User: I have a 94-residue minibinder and its target, a scytalone dehydratase-like domain-containing protein from leotiomyceta.

Target: MTTTLTNSFEDERTFRDISFKWTIAWDKKDISTFLAIAAPEIVADYSELLVDGTATRAEPEAWFKRAFQHDQIGHPDLKTQHLLGACMFTRISETEARGDWQARAFHTRTHKDGHEAQWDVSSFVEHTYLKVDGVWKFGGWRPNTITANVGKFDDVVGLVK

Starting binder: NRERRRQLRKARRAKRDAKRLYRQAMADIDAGADAAEVAEELLDGLFSLLILQLFGASLSYRSRGDKDFDREVNKIMKEVRKLERRAERILREQ

Co-folded model of the target and the binder:
Amino acid sequence: MTTTLTNSFEDERTFRDISFKWTIAWDKKDISTFLAIAAPEIVADYSELLVDGTATRAEPEAWFKRAFQHDQIGHPDLKTQHLLGACMFTRISETEARGDWQARAFHTRTHKDGHEAQWDVSSFVEHTYLKVDGVWKFGGWRPNTITANVGKFDDVVGLVK
Amino acid sequence: NRERRRQLRKARRAKRDAKRLYRQAMADIDAGADAAEVAEELLDGLFSLLILQLFGASLSYRSRGDKDFDREVNKIMKEVRKLERRAERILREQ
């Protein structure tokens, strides 16, 4: 008898809904949507993209508030869109699944002089789904491959001029 | 090569700012301020302005095999994370 773990159609629909709500929370700067989907601890894992190889583990409310401050991702003149493309889901255990997503993140910042700056990233990104008390939640994200990186982070995030 | 120098200058400034924030926080605690409140404010400052700016330097100046740039930025990030861990320890001990 095979022991291969598989996802039901209903579970995979739930994973897609969770990941879409993650993009909405990010792009609309909406903490309520984020907290509704988040596991008690999330992992923001940029280690594959950064030289120090460190992931951030955090309580979701504290993380979102820190990241979405007005001098960071939350600046009102910074507009983003996280597009999720095709994906494949893998069941890891009865309480864990992974989504391997094609993704593209668009960032536009309008500066005080009216200049618009852009920073666009195409990537492959892992999303983690955790079953917590019988309910699927968002466990974190890990970009693992950058296929395009156009523009500069510094020009769109923070208190730039 | 101007962008390289610009990003290194920003990273080095972020390191100095992180150290300054840490020293001010410790002085405030020594002067009688509530250690938990000071540690939380220090963590916010290190995260939002300096940590994200250091990640921004790495992301904005895409690593292209420039090992000296990557090494220096990584060293700076490790130093700032050390200050972050000290602040977390203060908070846990409250």
């Amino acid at each position: 008898m095979t022991t291969t773990l598989t996802n039901s159609f209903e579970d995979e629909r739930t994973f897609r809904d969770i990941s879409f709500k993650w993009t909405i929370a990010w792009d609309k700067k909406d903490i309520s949507t984020f907290l509704a989907i988040a596991a008690p601890e999330i992992v923001a894992d940029y280690s594959e993209l950064l030289v120090d190889g460190t992931a951030t583990r955090a309580e979701p409310e504290a993380w979102f508030k820190r990241a979405f401050q007005h001098d960071q991702i939350g600046h009102p003149d910074l507009k983003t869109q996280h597009l999720l493309g095709a994906c494949m889901f893998t069941r890891i255990s009865e309480t864990e699944a992974r989504g391997d997503w094609q993704a593209r993140a668009f960032h536009t910042r309008t500066h005080k002089d009216g200049h618009e700056a852009q920073w666009d990233v195409s990537s492959f990104v892992e999303h983690t789904y955790l079953k917590v008390d019988g309910v699927w939640k968002f466990g974190g994200w890990r970009p693992n491959t950058i296929t395009a990186n156009v523009g500069k982070f510094d020009d769109v995030v923070g208190l730039v001029k | 090569n101007r962008e390289r120098r610009r990003q290194l200058r920003k990273a080095r400034r972020a390191k100095r700012d992180a150290k300054r924030l840490y020293r001010q926080a410790m002085a405030d605690i020594d002067a009688g301020a509530d250690a938990a409140e000071v540690a939380e404010e220090l963590l916010d400052g290190l995260f939002s302005l300096l940590i994200l700016q250091l990640f921004g330097a790495s992301l904005s100046y895409r690593s292209r095999g420039d090992k000296d740039f990557d090494r220096e930025v990584n060293k700076i990030m490790k130093e700032v994370r050390k200050l972050e861990r000290r602040a977390e320890r203060i908070l846990r001990e409250q």

How does the binder sit?

Reply: All structures here are computer models, and every effect on binding is predicted from them, not measured. On binder helix 2, D44 forms a salt bridge with target R66, while F47, L52, F55 and L59 rest against the target. Helix 1 pairs E3 and K10 with target K152 and D154, and helix 3 lies over target V51 and T54. This is our template, the best design so far, on which each round builds.

User: What does E3K/R6L do?

Reply: In helix 1, E3 pairs with target K152, and R6 puts a like charge near that lysine. The variant underperforms in silico. It has no reliable pose to inspect, but E3K may turn an attraction into a repulsion.

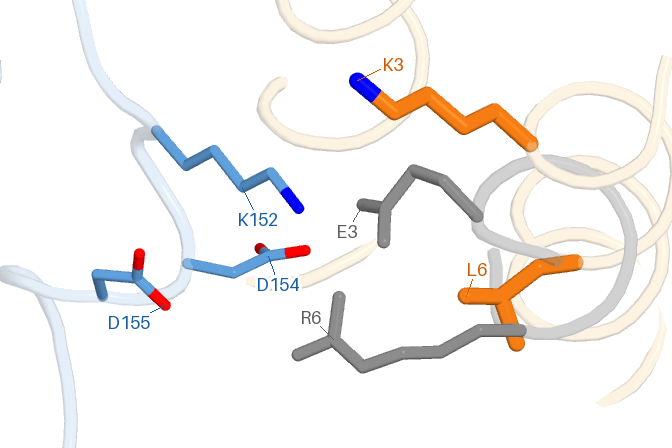
E3K/R6L near target K152, D154 and D155, with old side chains gray, new ones orange and target residues blue. Throughout, dashed lines are the polar contacts of just the one model drawn; only those that persist from model to model count as bonds in the text.

User: And N74D/M77I, in helix 3?

Reply: N74 leans on target V51, and M77 grazes target L50. This pair also underperforms, and its placement is uncertain. Aspartate might be repelled by target D52, or the branched isoleucine might suit the helix poorly.

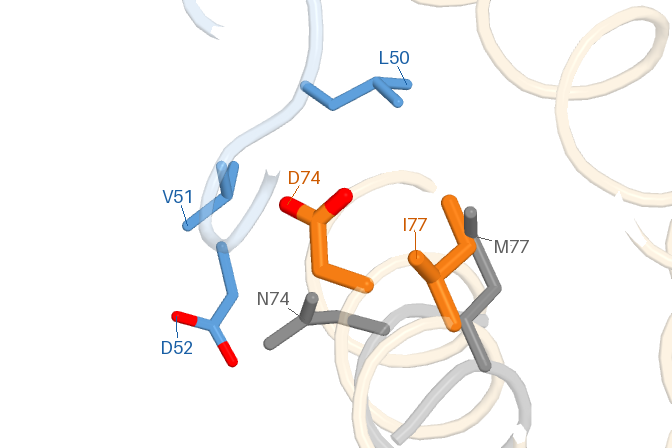
N74D/M77I beside target L50, V51 and D52.

User: How about L52N/G56I?

Reply: In helix 2, L52 touches target Q72 and V157, while G56 hardly reaches target F153 and D154. The prediction is about level, so the template stays. The binder shifts: N52 keeps only Q72, and I56 meets target W119 and F153 as binder L59 leaves W119. Gains and losses may cancel.

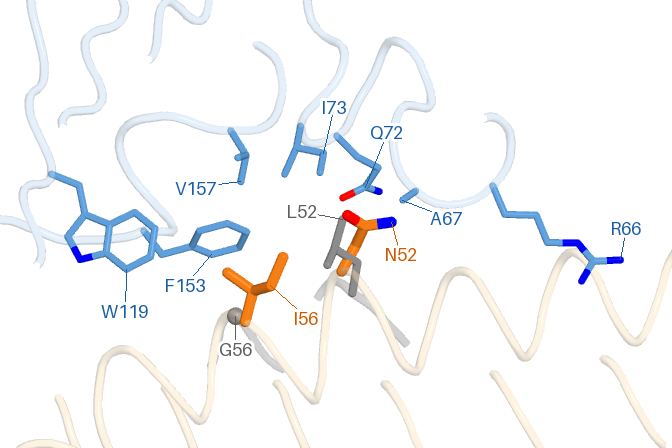
L52N/G56I among target Q72, W119, F153 and V157.

User: What happens with F55A/D70S?

Reply: F55 in helix 2 sits against target L50, and D70 in helix 3 against target V51. The template outperforms this variant, which finds no dependable pose. Losing a large nonpolar ring is a plausible cause, though D70S could contribute.

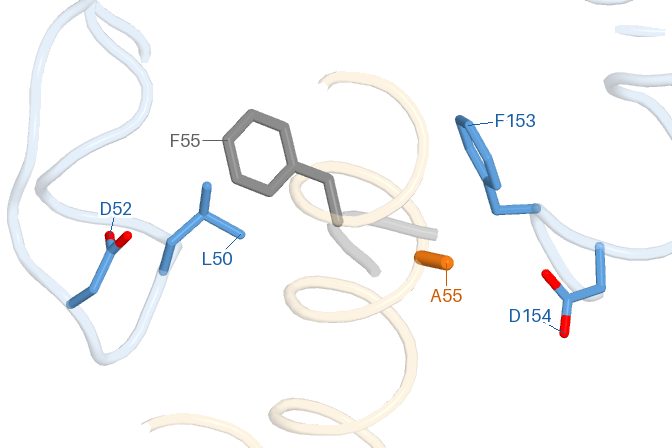
F55A laid onto the template's pose, near target L50, D52, F153 and D154.

User: And Q7Y/G56V?

Reply: Q7 in helix 1 hydrogen-bonds to target D154, and G56 skims D154 and neighboring F153. The result underperforms in silico. With no trustworthy pose, the cause is open; bulk at 56 alone is a poor explanation, since isoleucine is tolerated there alongside L52N.

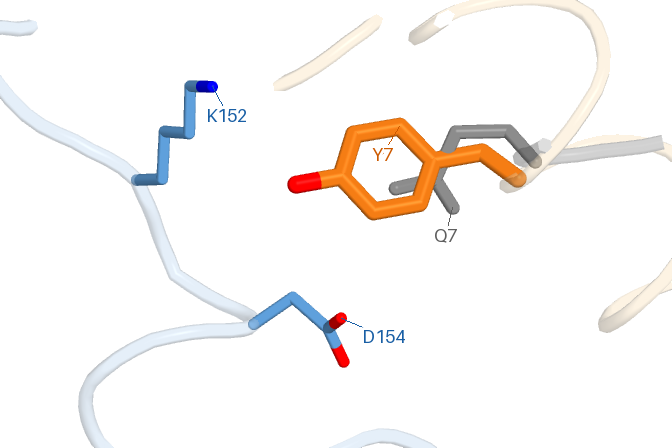
Q7Y beside target K152 and D154.

User: What about I51W/N74E?

Reply: I51 in helix 2 has no steady partner, and N74 touches target V51. This variant outperforms the template in silico and takes its place. W51 reaches target Y46, W63 and I73, while E74 meets target V51 and D52. Binder F55 also gains target F153, and helix 3 adds contacts through V73 and M77. The broad indole probably fills a hydrophobic pocket that isoleucine cannot reach, although neither replacement is tested alone.

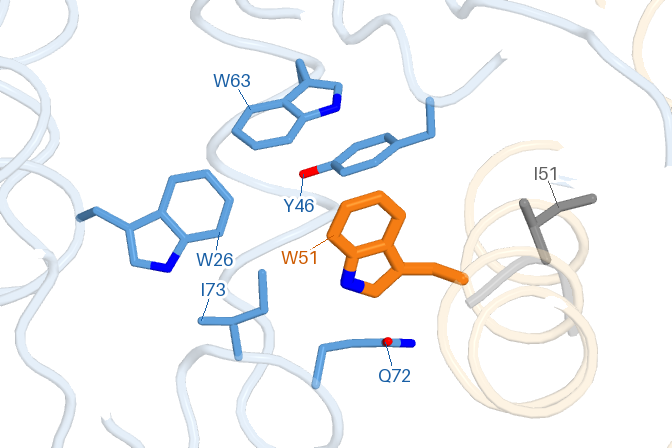
I51W among target W26, Y46, W63 and I73, with the old binder laid onto the new pose.

User: How does Q53L/S58I fare?

Reply: Both lie in helix 2. Q53 has no lasting target contact; S58 hydrogen-bonds to the backbone of target L49 and V51 and touches L50. The pair outperforms by a wide margin in silico and is carried forward. I58 lies against L50, L53 stays off the target, and binder D44 and S48 gain hydrogen bonds to target Q69, though some contacts lapse, including Q7's bond to target D154. A nonpolar side chain may suit this greasy loop better than a hydroxyl, and leucine may steady the helix.

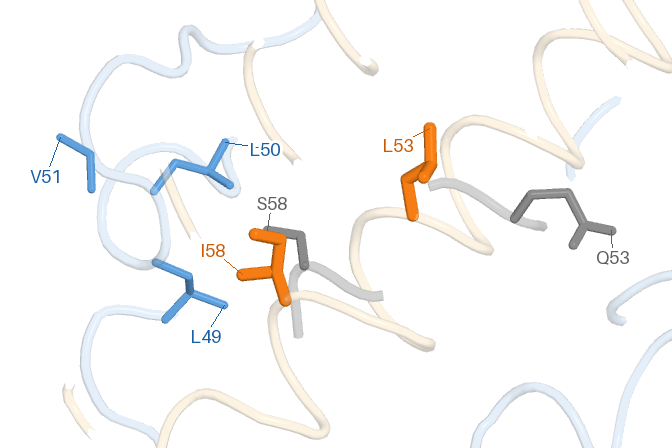
S58I and Q53L, with target L49, L50 and V51.

User: What comes of F55M/L59K?

Reply: F55 now nestles among target Y46, W119 and F153. Along the same helix, L59 touches target I146 and N149, with a backbone hydrogen bond to the latter. The variant underperforms heavily. M55 loses Y46, and K59 only brushes target N149, G151 and K152. Giving up a ring and putting charge on a nonpolar contact could both be costly.

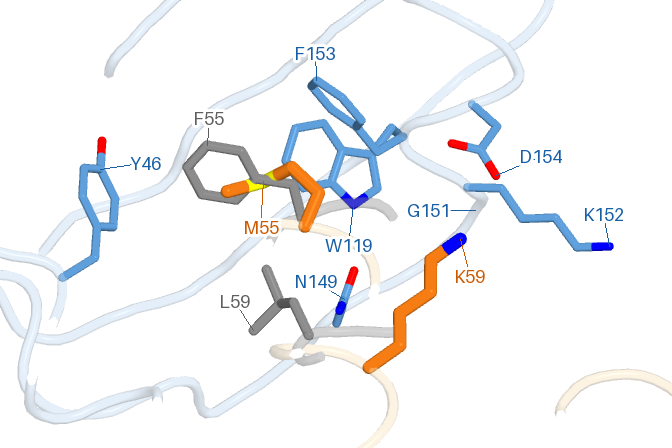
L59K and F55M near target Y46, W119, N149, K152 and F153.

User: And S48Y/R62Y?

Reply: In helix 2, S48 hydrogen-bonds to target Q69 and Q72, and R62 lies along target L49. In silico, this one underperforms. Y48 touches target Q72 and V157 without those bonds, Y62 adds target I146, and binder W51 slips off target A67. The added surface may not repay the lost hydrogen bonds.

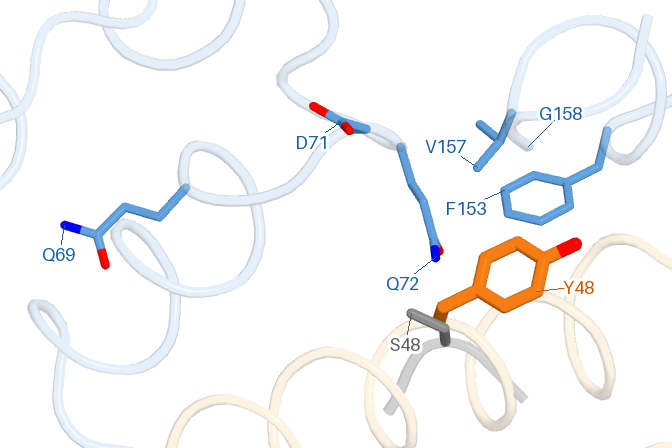
S48Y near target Q69, Q72 and V157.

User: What does K10R/I58V do?

Reply: K10 forms a salt bridge with target D154, and I58 covers target L50. The variant underperforms by a large margin. R10 keeps the bridge, but V58 has no steady contact, and binder R71 and E74 lose interactions with target V51 and D52. That points to valine being too short to hold the loop, though the round doesn't isolate it.

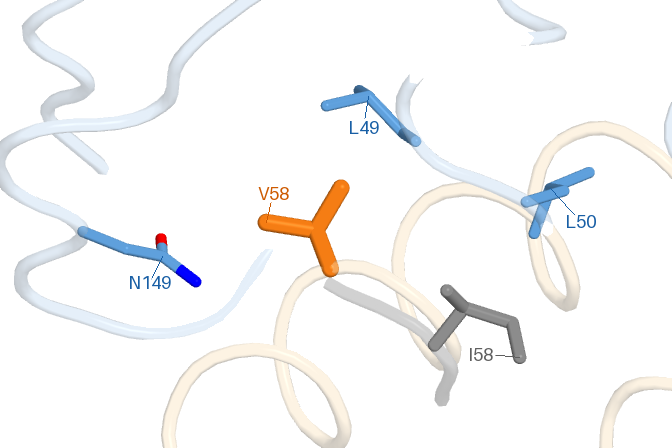
I58V beside target L49, L50 and N149.

User: How about S48H/R71I?

Reply: S48 bonds to target Q69 and Q72, and R71 in helix 3 rests on target V51. The variant roughly ties with the template, which stays. H48 hydrogen-bonds to Q72 and the backbone of target G158, and I71 still touches V51. Each new side chain seems to do much of its predecessor's job.

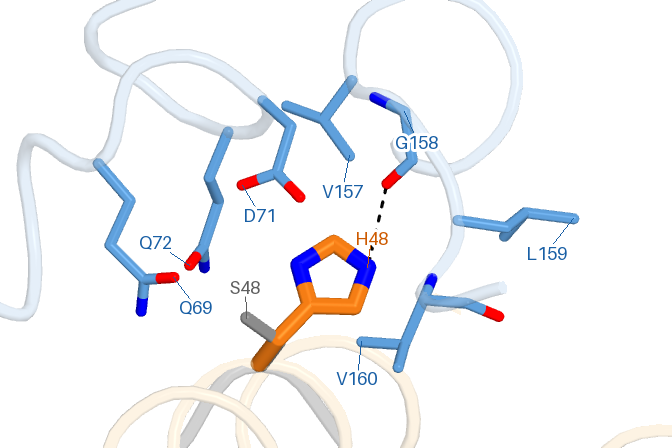
S48H near target Q69, Q72 and G158.

User: What about L54P/E74Y?

Reply: L54 in helix 2 touches target Y46. E74 lies over target L50 and V51 and hydrogen-bonds to the backbone of V51 and D52, despite the aspartate's like charge. The pair underperforms severely in silico. P54 loses Y46, and Y74 stays against the loop without the bonds. Proline, lacking a backbone NH, probably also distorts the main binding helix.

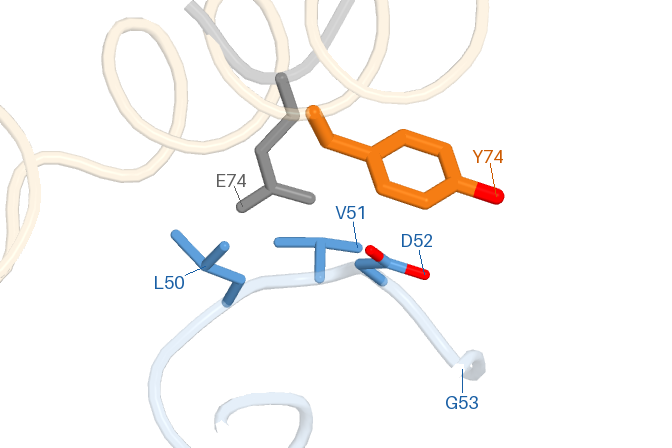
E74Y beside target L50, V51, D52 and G53.

User: And L43Y/F55L?

Reply: L43 in helix 2 leans on target R66, and F55 on target Y46, W119 and F153. The template far outperforms this variant. Y43 keeps R66, but L55 retains only F153, and binder E40, D44 and S48 lose polar links to target R66 or Q69. Leucine probably cannot span the aromatic cluster, while tyrosine may disturb its neighbors.

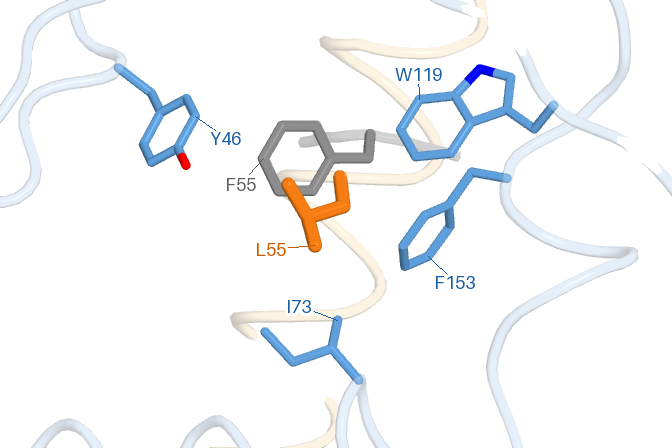
F55L among target Y46, I73, W119 and F153.

User: What happens with E40G/R62M?

Reply: Far apart on helix 2, E40 pairs with target R66 and R62 touches target L49. This variant greatly underperforms in silico, with no convincing pose. Glycine removes the charge and may loosen the helix, but the share due to R62M is unknown.

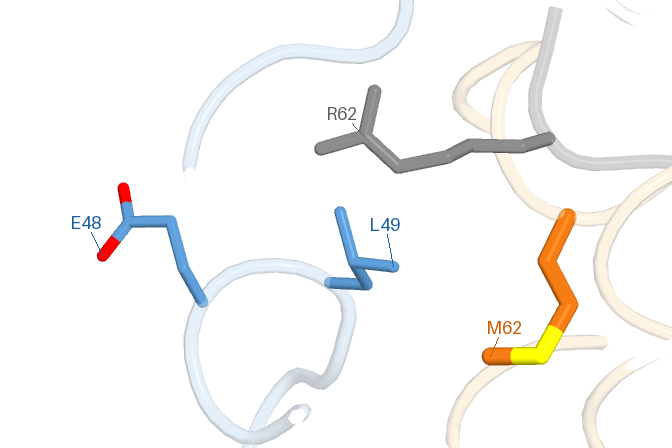
R62M laid onto the template's pose, beside target E48 and L49.

User: How does E40W/G56W do?

Reply: E40 supplies that bridge to R66, and G56 lies just within reach of target F153 and D154. It underperforms sharply, and the binder cannot be placed reliably. The missing charge may matter, as may crowding by an indole at 56.

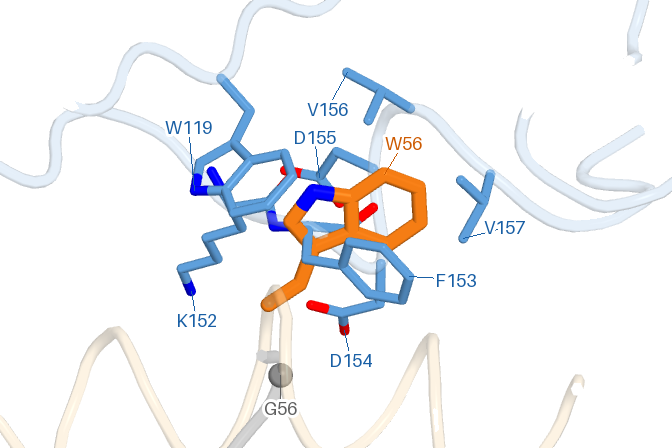
G56W laid onto the template's pose, near target W119, F153 and D154.

User: And E41R/Y61M?

Reply: Both sit in helix 2, and neither consistently touches the target. The variant outperforms in silico and becomes the template. R41 and M61 also lack steady contacts, though binder K10 now nestles against target D154 and R62 reaches target I146. The contacts don't clearly explain the gain; an effect within the binder is possible.

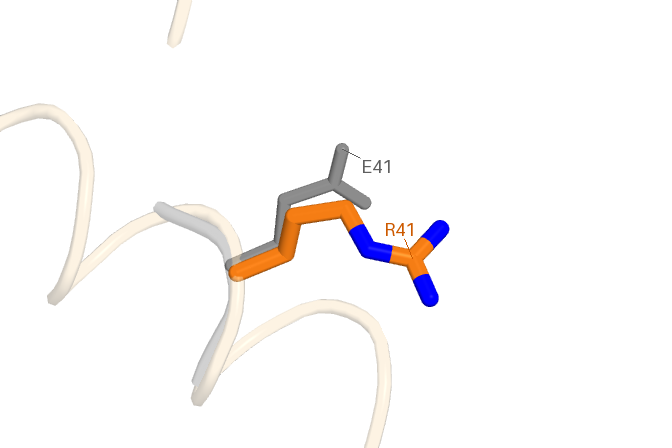
E41R, with no target residue close enough to be drawn.

User: What about F47R/G56R?

Reply: F47 in helix 2 covers target W63, R66 and A67, while G56 grazes target F153 and D154. The pair underperforms by a wide margin, and no credible pose emerges. R47 could repel R66, and either arginine might force charge against nonpolar surface.

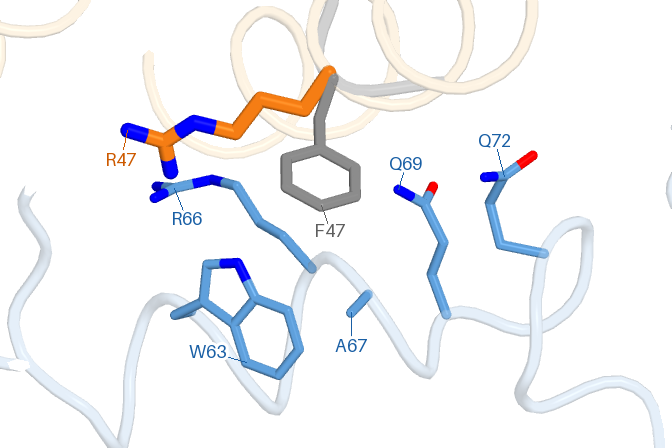
F47R laid onto the template's pose, near target W63, R66 and A67.

User: Which design comes out best overall?

Reply: The one carrying E41R/I51W/Q53L/S58I/Y61M/N74E. It far outperforms the start in silico, and its interface is predicted with confidence.

Final binder: NRERRRQLRKARRAKRDAKRLYRQAMADIDAGADAAEVAERLLDGLFSLLWLLLFGAILSMRSRGDKDFDREVEKIMKEVRKLERRAERILREQ

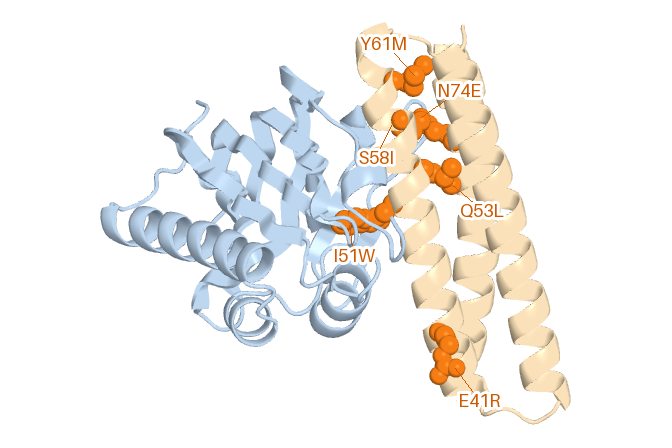
The whole final complex, with the target pale blue, the binder pale orange and side chains that differ from the start as orange spheres.

User: So what does this target want from a binder?

Reply: The predictions favor a hydrophobic stripe on helix 2, built around aromatics. Binder F47 covers target W63, R66 and A67; W51 reaches target W26, W63, A67, I73 and F153; and F55 meets target Y46, W119 and F153. Aliphatic L54, I58 and L59 extend the stripe to target Y46, L50 and I146, respectively, with R62 lying along target L49.

Around it, they favor polar partners: acidic E40 and D44 for target R66, basic K10 for target D154, a hydrogen-bonding residue at 48 near target Q69 and Q72, and E74 for the backbone of target V51 to G53. Binder R41, L53 and M61 accompany gains without steadily touching the target.

Because replacements come in pairs, individual blame is an inference. Still, the predictions disfavor designs that lose the ring at binder position 47 or 55, shorten I58, put charge at 59, remove E40, put tyrosine at 74 or introduce proline into helix 2. At 56, glycine remains the safest choice, since only the variant with isoleucine holds level.